# Substitutions at an antibody's interface with a PepSY domain-containing protein

The target is a PepSY domain-containing protein from Pseudomonadota, or possibly one domain of it: MQQLYAEIKKSSKYAHQAVQAQRQGMPYPFQVHIEDDKDGYVVLGGYGGRYRLEDVDLFVIDEQGRKVRIN

The starting binder is an antibody Fv: VH: QVQLQQSGPGLVKPSQTLSLTCAISGDSITSSGIAWNWIRQSPSRGLEWLGRIYYKSRWYNDYALSVKSRITINPDTSKNQFSLQLNSVTPEDTAVYYCARANQYATLAAYIWGQGTLVTVSS VL: DIQMTQSPSSLSASVGDRVTITCRASQTVLKLLAWYQQKPGKAPKLLIYAASILHSGVPSRFSGSGSGTDFTLTISSLQPEDFATYYCQQSFKGLTFGQGTKVEIK

Modelled complex:
Amino acid sequence: MQQLYAEIKKSSKYAHQAVQAQRQGMPYPFQVHIEDDKDGYVVLGGYGGRYRLEDVDLFVIDEQGRKVRIN
Amino acid sequence: QVQLQQSGPGLVKPSQTLSLTCAISGDSITSSGIAWNWIRQSPSRGLEWLGRIYYKSRWYNDYALSVKSRITINPDTSKNQFSLQLNSVTPEDTAVYYCARANQYATLAAYIWGQGTLVTVSS
Amino acid sequence: DIQMTQSPSSLSASVGDRVTITCRASQTVLKLLAWYQQKPGKAPKLLIYAASILHSGVPSRFSGSGSGTDFTLTISSLQPEDFATYYCQQSFKGLTFGQGTKVEIK
């Protein structure tokens, strides 16, 4: 399974969770995975446990450690 | 320079096991973030990913559902090689087989390929 | 499985032409889409990954675009070495390839 990472968009109503998670020592960007849901894809992981695609920027990490945005 | 060199027989009888080897030079089979893949190509099925292995503290494998019951991919770290075994072959398994190096954590795009081995499954 | 459909299946073009090839996924693959070039008797060669990022050493006349289900490979000015078959590949769920687009000399 390819490992995905997420950052919560600053425009999201959940943006405060990025700060809260980092204060708790959670890695950021979050490790996430995506599942099918009846209303589209759901992003699972991070501080809130569950996000819509519209609330996050999604990335993969290349060999050089660079974030590559995939949405 | 990373290079992949394939070896193995080009003719296999139905019901037998197809066995191929991919030798890696210029990289280690245990390199972090790298997946070692087998892909085949036939006129009837086109390009088809079969499976991969990668090392992260231990060996992991992922196999395509279509071949999962018949496929095994093994590392040989002492020889810096990995192998493909496909059991119970039929003529539908006739294809050019490729090994390929891909980034396990990035786009999974295969950017280094072996030279290809035509395997014909025929009586 | 996510099915990848390329269009057209083949095309004829002249040196210097702008060539556009499309790839459509049966469901979203985000930007997890690669393009490969293959010449007869050779392994596929990676051109583009993450929909639009040019692989090292690939000429700048190749470009990719798209996200979700619809993707495009463009060759801005076709060269003699570009006559080949082109494949798209998604890596969002499993790995699946398009059926290929053959680019032939007119």
């Amino acid at each position: 399974m390819q490992q995905l990472y997420a950052e919560i968009k600053k425009s999201s109503k959940y943006a405060h969770q990025a700060v809260q998670a980092q204060r708790q020592g959670m890695p950021y960007p979050f490790q996430v995975h995506i599942e099918d849901d009846k209303d589209g894809y759901v992003v699972l992981g991070g501080y809130g446990g569950r996000y819509r695609l519209e609330d996050v920027d999604l990335f993969v990490i290349d060999e050089q450690g660079r974030k590559v945005r995939i949405n | 320079q990373v290079q992949l060199q394939q070896s193995g027989p080009g003719l296999v009888k139905p019901s037998q096991t197809l066995s191929l080897t991919c030798a890696i030079s210029g990289d280690s089979i245990t390199s972090s973030g790298i997946a070692w893949n087998w892909i085949r190509q036939s006129p009837s099925r086109g390009l088809e990913w079969l499976g991969r292995i990668y090392y992260k503290s231990r060996w992991y494998n992922d196999y395509a559902l279509s071949v999962k019951s018949r496929i095994t991919i093994n590392p040989d770290t002492s020889k810096n090689q990995f192998s493909l075994q496909l059991n119970s072959v039929t003529p539908e398994d006739t294809a050019v087989y490729y090994c390929a190096r891909a980034n396990q954590y990035a786009t999974l795009a295969a950017y280094i390929w072996g030279q290809g081995t035509l395997v014909t499954v025929s009586s | 499985d996510i099915q990848m459909t390329q269009s057209p299946s083949s095309l004829s073009a002249s040196v210097g032409d702008r060539v556009t090839i499309t790839c459509r996924a049966s469901q979203t693959v985000l930007k997890l889409l690669a393009w490969y070039q293959q010449k007869p008797g050779k392994a596929p060669k990676l051109l583009i990954y993450a929909a639009s990022i040019l692989h090292s050493g690939v000429p700048s006349r190749f470009s990719g675009s798209g996200s979700g289900t619809d993707f495009t490979l463009t060759i801005s000015s076709l060269q003699p070495e570009d006559f080949a078959t082109y494949y798209c590949q998604q890596s969002f769920k499993g790995l699946t390839f398009g059926q290929g687009t053959k680019v032939e000399i007119k």

The site includes the target's N-terminus (Met1 to Gln3), strand residues such as Ile34, Asp36 and Tyr41, and a stretch of strands and loops from Val60 to Asn71. At the start, the heavy chain meets the N-terminus, Asp62 and Glu63, while the light chain mainly covers Ile34, Asp36, Tyr41, Val68 and Ile70.

Binder residues carry H: for the heavy chain or L: for the light chain, and target residues have no prefix. Numbering runs sequentially along each chain. All structures and effects on binding described here are computational predictions, not laboratory measurements. Each design is built on, and compared with, the best one so far, called the working design.

## CDR-L3 and the heavy-chain loops

What does threonine in place of L:Ser91 do in CDR-L3?

Result: Predicted binding is stronger, and this becomes the working design. Serine only grazes Gln2, whereas threonine hydrogen-bonds to it through its backbone, so the added methyl group may help by settling the loop. Elsewhere, H:Tyr105 gains a backbone bond with Gln3, while H:Asp62 loses its bond to Met1 and L:Leu32 its packing against Gln2.

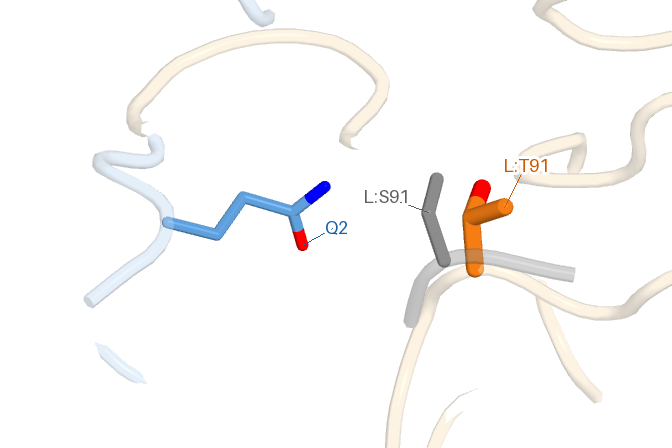
Threonine in place of L:Ser91 beside Gln2, with the old side chain gray, the new one orange and the target residue blue. Only one of the repeated predictions is pictured each time, with dashes for its possible hydrogen bonds; a bond that most other predictions lack is treated as absent in the text.

How does glutamine fare in place of H:Tyr54, in CDR-H2?

Result: Predicted affinity is about the same, and the working design keeps tyrosine. Glutamine turns a faint contact with Met1 into a hydrogen bond to its backbone, while the bond between H:Tyr105 and Gln3 disappears. A new hydrogen bond need not bring a gain, since both partners must give up bonds to water.

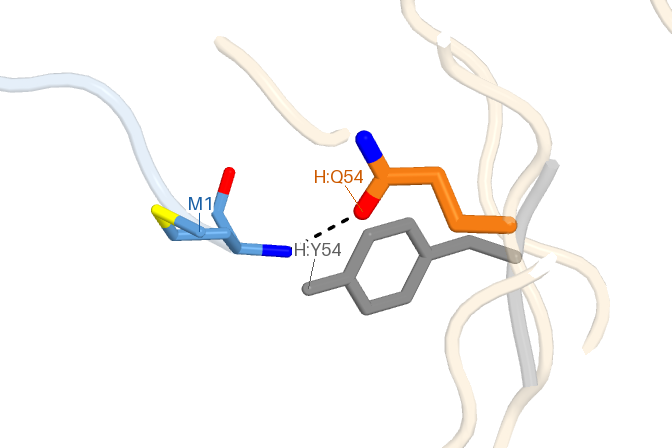
Glutamine in place of H:Tyr54, shown with target Met1.

What follows from arginine in place of H:Tyr111, in CDR-H3?

Result: The design comes out about level in the prediction and is not kept. Tyrosine rests against Glu63, but arginine finds no lasting partner despite its complementary charge. The ring's contact therefore seems to contribute little.

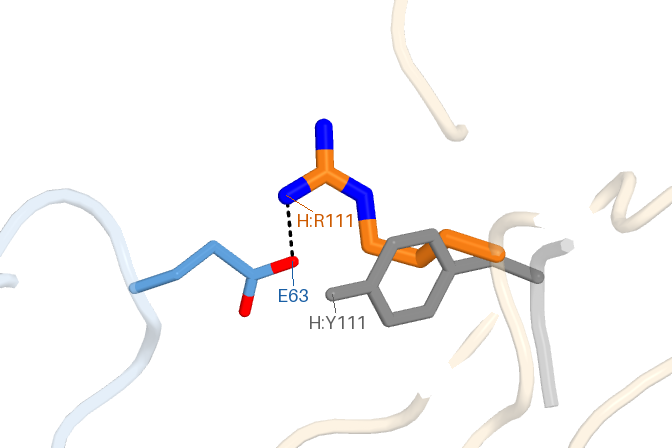
Arginine in place of H:Tyr111, shown with target Glu63.

What happens with tyrosine in place of L:Phe92, in CDR-L3?

Result: Predicted affinity decreases sharply, so the substitution is dropped. Phenylalanine lies against Ile34 and Tyr41. With tyrosine, the complex cannot be modelled reliably, leaving its contacts unknown. The hydroxyl may add too much length or polarity for this largely nonpolar patch.

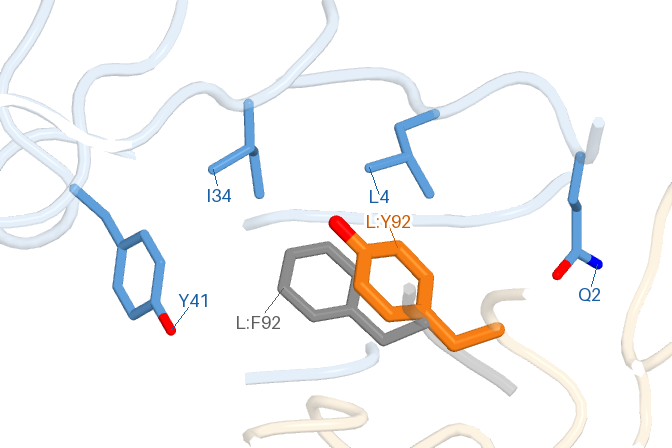
Tyrosine in place of L:Phe92, shown with target Gln2, Leu4, Ile34 and Tyr41.

What comes of combining phenylalanine in place of H:Arg52, leucine in place of H:Gln104 and valine in place of L:Lys93?

Result: The design underperforms in silico, and none of the three is kept. In CDR-H2, phenylalanine brushes Met1 just as arginine does, while the CDR-H3 leucine makes fuller contact with it than glutamine does. In CDR-L3, the short, uncharged valine gives up lysine's salt bridge with Asp36 and its packing against Tyr41. The bond from L:Thr91 to Gln2 also goes, as do heavy-chain contacts with Gln3 and Glu63. The lost salt bridge is a plausible cause, but its effect is not isolated.

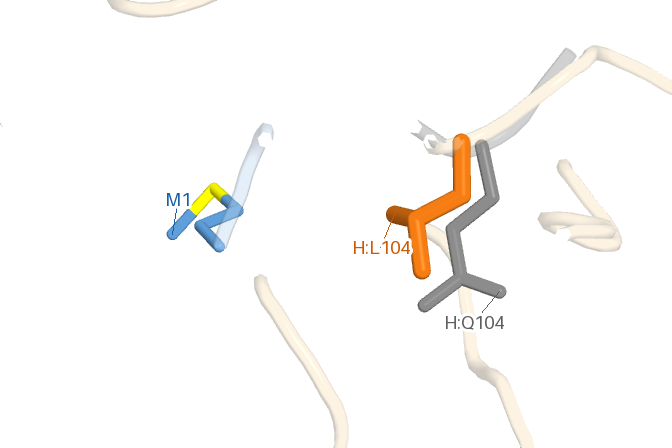
Leucine in place of H:Gln104, shown with target Met1.

What happens with leucine in place of L:Phe92?

Result: This design comes out ahead in the prediction, and leucine is carried forward. It still sits against Tyr41, although the packing against Ile34 is lost, as is the bond between H:Tyr105 and Gln3. The contacts alone do not explain the gain. Taken with the tyrosine result, it suggests that a compact nonpolar side chain can fit here more comfortably than a ring.

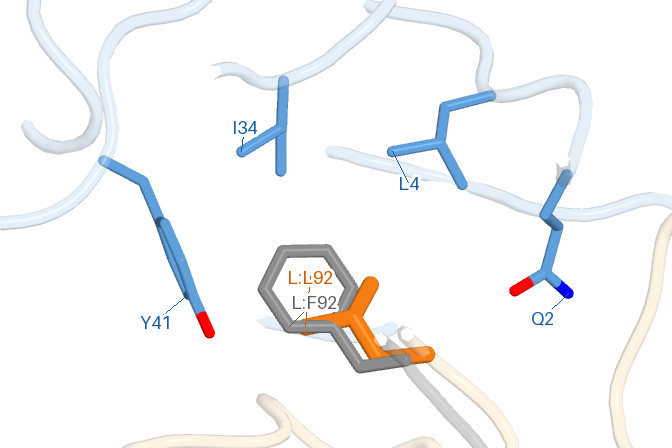
Leucine in place of L:Phe92, shown with target Gln2, Leu4, Ile34 and Tyr41.

What does leucine in place of H:Ala106 do in CDR-H3?

Result: Predicted affinity increases, and the substitution joins the working design. Alanine's backbone bonds to Gln2, whereas leucine has no persistent contact with the target. The binder shifts, bringing H:Tyr54 against Met1 and H:Tyr105 against Asp62 and Glu63, while H:Tyr111 leaves Glu63 and L:Tyr49 leaves Asp62. The larger side chain probably acts indirectly, by changing how the loop sits.

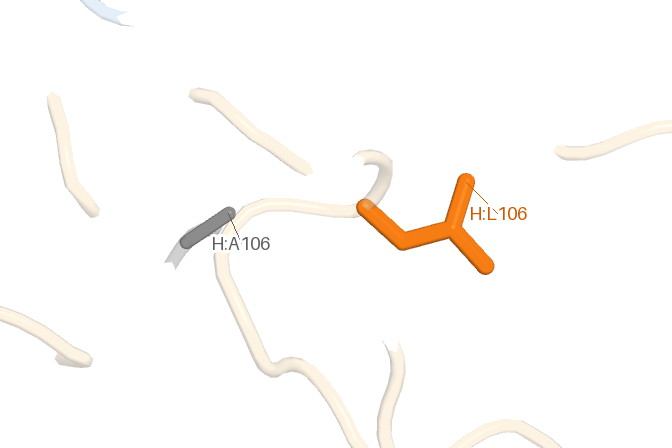
Leucine in place of H:Ala106, with the old binder overlaid on the new pose and no target residue near enough to draw.

## CDR-L1, CDR-L2 and the surrounding surface

How does alanine fare in place of L:Lys31, in CDR-L1?

Result: Predicted binding is essentially unchanged, and lysine stays. Both residues pack against Ile70 and share a backbone-to-backbone hydrogen bond with it. This position appears to work through its main chain, with little need for lysine's length or charge.

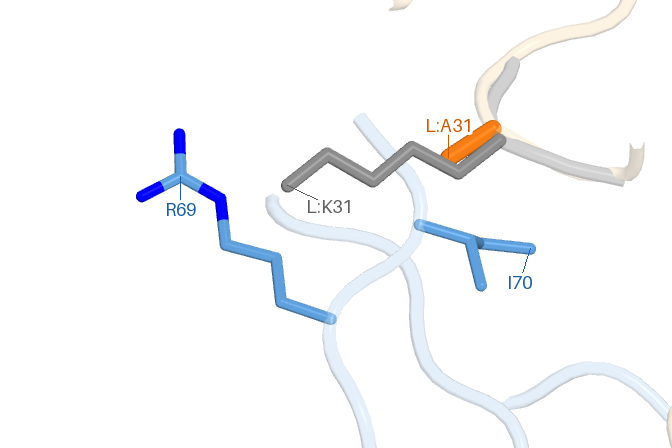
Alanine in place of L:Lys31, shown with target Arg69 and Ile70.

What comes of combining histidine in place of H:Tyr111, arginine in place of L:His55 and tyrosine in place of L:Leu95?

Result: The combination outperforms the working design in silico, and all three are carried forward. None of the old residues holds a steady contact, and of the new ones only the CDR-L2 arginine reaches the target, just skimming Glu63. The clearer change is in CDR-H3, where H:Tyr105 gains packing against Ile61 and a backbone-to-backbone bond with Glu63, and H:Leu106 settles against Glu63. A positive charge may suit this acidic neighborhood, but no single substitution can take the credit.

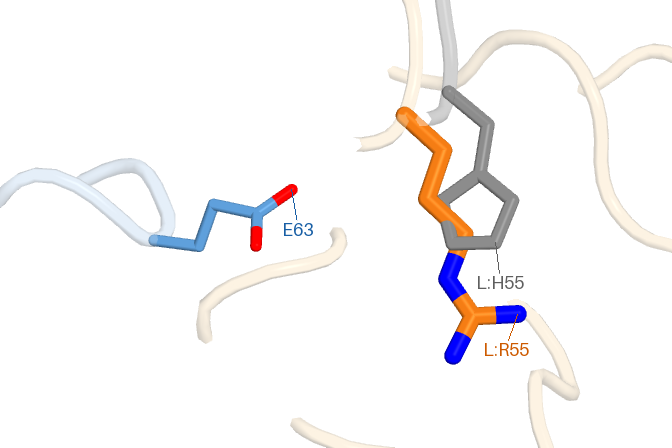
Arginine in place of L:His55, shown with target Glu63.

What follows from glutamine in place of H:Arg58, in CDR-H2?

Result: Predicted affinity holds roughly steady, and the working design keeps arginine. Neither side chain engages the target consistently, which probably explains why removing the charge matters so little.

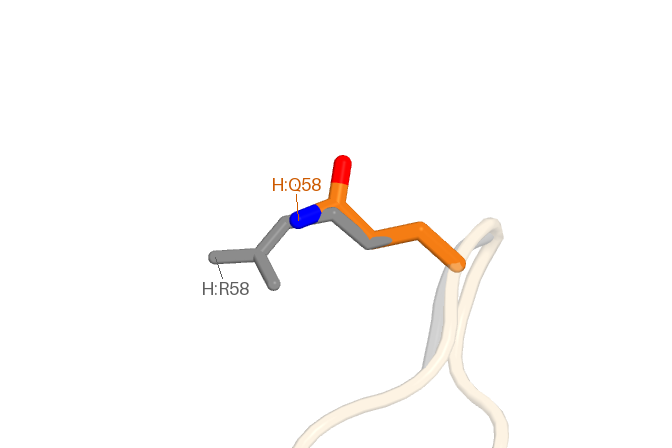
Glutamine in place of H:Arg58, with no target residue close enough to show.

What is the joint effect of isoleucine in place of L:Thr28, isoleucine in place of L:Leu30 and threonine in place of L:Ile53?

Result: This is a poorer predicted binder, and it is set aside. In CDR-L1, L:Ile28 preserves the backbone bond and packing with Tyr41, while L:Ile30 holds Ile70 but no longer reaches target Leu53. In CDR-L2, the smaller, more polar L:Thr53 nearly loses touch with Val68. Thinner hydrophobic packing may outweigh a new contact between H:Thr107 and Val60, though the substitutions cannot be judged separately.

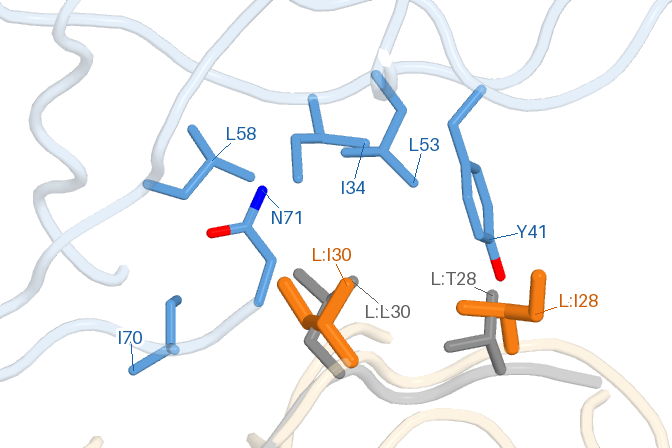
Isoleucine in place of both L:Leu30 and L:Thr28, shown with target Ile34, Tyr41, Leu53, Leu58, Ile70 and Asn71.

What does arginine in place of L:Tyr49 do in the framework?

Result: Predicted binding is weaker, so tyrosine remains. Its ring lies against Asp62 in the working design, whereas arginine makes no stable contact, even with that acid nearby. H:Tyr105 loses its backbone bond with Glu63 and L:Ile53 leaves Val68, although L:Gln27 and L:Lys93 gain packing against Tyr41. The ring may help brace this side of the interface.

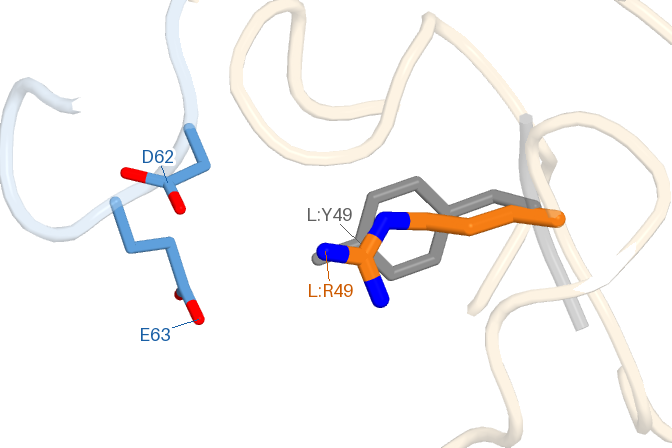
Arginine in place of L:Tyr49, shown with target Asp62 and Glu63.

## CDR-H3 and the patch around Tyr41

How does arginine fare in place of H:Leu108, in CDR-H3?

Result: The design comes out far behind in the prediction and is discarded. Leucine nestles against Met1 and Gln2. Arginine keeps the Gln2 contact and adds a hydrogen bond there, but lets go of Met1. The binder shifts, separating H:Tyr54 from Met1 and H:Tyr105 from Ile61 and breaking the backbone bond from H:Gln104 to Gln2. A long, charged side chain seems ill suited to a place beside nonpolar methionine.

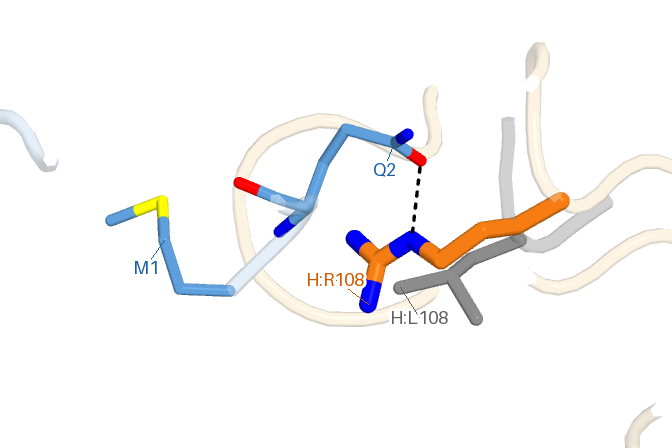
Arginine in place of H:Leu108, shown with target Met1 and Gln2.

What comes of combining leucine in place of H:Thr107, tyrosine in place of L:Thr28 and tyrosine in place of L:Lys93?

Result: Predicted binding is much weaker, and the working design stands. H:Leu107 makes fuller contact with Val60, L:Tyr28 retains threonine's contacts with Tyr41, and L:Leu30 reaches Leu58. L:Tyr93 packs against Asp36 and Tyr41 but replaces the Asp36 salt bridge with a hydrogen bond. Meanwhile, Glu63 loses its bond with H:Tyr105 and its packing with H:Leu106, and L:Ile53 leaves Val68. The added packing apparently cannot repay these losses, whichever substitution causes them.

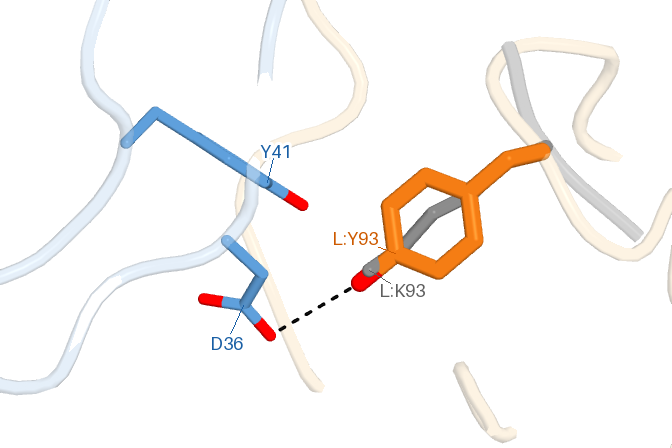
Tyrosine in place of L:Lys93, shown with target Asp36 and Tyr41.

What is the joint effect of lysine in place of H:Tyr105, alanine in place of H:Leu106 and isoleucine in place of L:Leu92?

Result: Predicted affinity decreases, and none is adopted. Lysine forms a backbone bond with Ile61 instead of Glu63 and lacks the ring's packing against Ile61 and Asp62. Alanine gives up leucine's contact with Glu63 and only brushes Val60 and Ile61, while L:Ile92 still meets Tyr41. New hydrogen bonds form to Met1 and Gln3, but H:Gln104 loses its bond to Gln2 and H:Leu108 leaves Met1. Reduced CDR-H3 packing is a likely, though unisolated, cause.

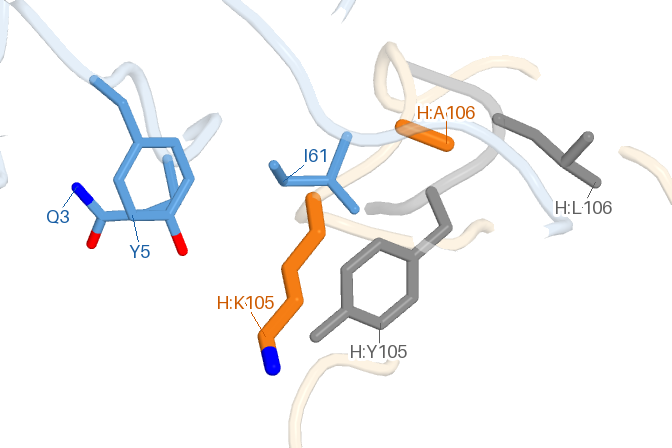
Lysine in place of H:Tyr105 and alanine in place of H:Leu106, shown with target Gln3, Tyr5 and Ile61 and the old binder overlaid on the new pose.

## CDR-L2 beside Glu63 and Val68

What happens with tryptophan in place of L:Arg55?

Result: The design underperforms in silico, so arginine stays. Tryptophan loses arginine's light contact with Glu63. The backbone bond from H:Tyr105 to Glu63 goes too, along with the packing of H:Leu106 there and the bond from H:Gln104 to Gln2, while L:Gln27 gains packing against Tyr41. Either the bulky ring or the missing charge may unsettle CDR-H3.

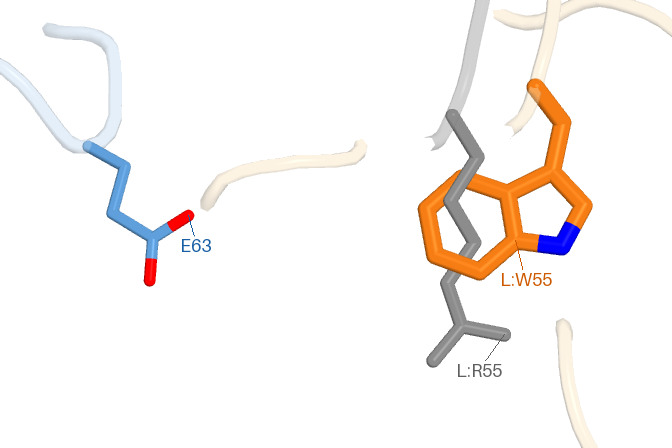
Tryptophan in place of L:Arg55, shown with target Glu63.

What does phenylalanine in place of L:Ile53 do?

Result: It comes out behind in the prediction, and isoleucine is retained. Both side chains rest against Val68. With phenylalanine, L:Lys93 gains packing against Tyr41, but H:Tyr105 loses its backbone bond with Glu63. The local contact does not explain the decline, though the larger ring may disturb how the neighboring loops sit.

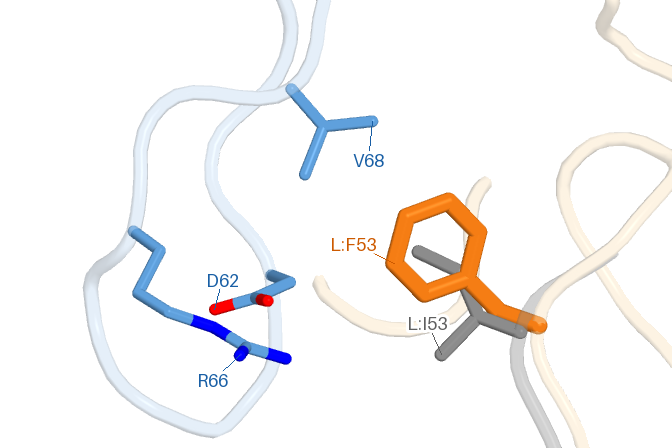
Phenylalanine in place of L:Ile53, shown with target Asp62, Arg66 and Val68.

## The whole interface

The best design overall is a far better predicted binder than the start, and its interface is modelled with confidence. Its new residues are H:Leu106, H:His111, L:Arg55, L:Thr91, L:Leu92 and L:Tyr95.

Its sequence is: VH: QVQLQQSGPGLVKPSQTLSLTCAISGDSITSSGIAWNWIRQSPSRGLEWLGRIYYKSRWYNDYALSVKSRITINPDTSKNQFSLQLNSVTPEDTAVYYCARANQYLTLAAHIWGQGTLVTVSS VL: DIQMTQSPSSLSASVGDRVTITCRASQTVLKLLAWYQQKPGKAPKLLIYAASILRSGVPSRFSGSGSGTDFTLTISSLQPEDFATYYCQQTLKGYTFGQGTKVEIK

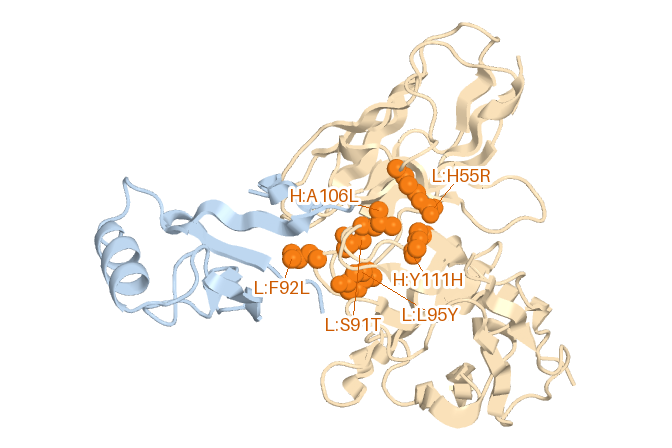
The final complex, with the target pale blue, the binder pale orange and the side chains that differ from the start as orange spheres.

What does this target want from a binder?

In the heavy chain, the predictions favor aromatic and nonpolar side chains: H:Tyr105 against Ile61 and Asp62, H:Leu106 against Glu63, and H:Leu108 against Met1 and Gln2. The backbone bond between H:Tyr105 and Glu63 looks worth protecting, since every design that loses it is a poorer predicted binder.

In the light chain, they favor medium-sized aliphatic residues on the hydrophobic patches: L:Leu92 on Tyr41, L:Leu30 on target Leu53 and Ile70, and L:Ile53 on Val68. They also favor L:Thr91 over serine, and the ring of L:Tyr49 against Asp62. Positive charge appears useful at L:Lys93 opposite Asp36 and at L:Arg55 near Glu63, although the evidence for L:Lys93, as for L:Leu30 and H:Tyr105, comes only from combined substitutions. L:Thr28 and L:Lys31 supply backbone bonds to Tyr41 and Ile70 that survive a change of side chain.

The predictions argue against arginine in place of H:Leu108 or L:Tyr49, and against large rings in place of L:Ile53, L:Arg55 or L:Leu92. They favor a side chain that preserves the surrounding fit over one that adds a contact at its neighbors' expense.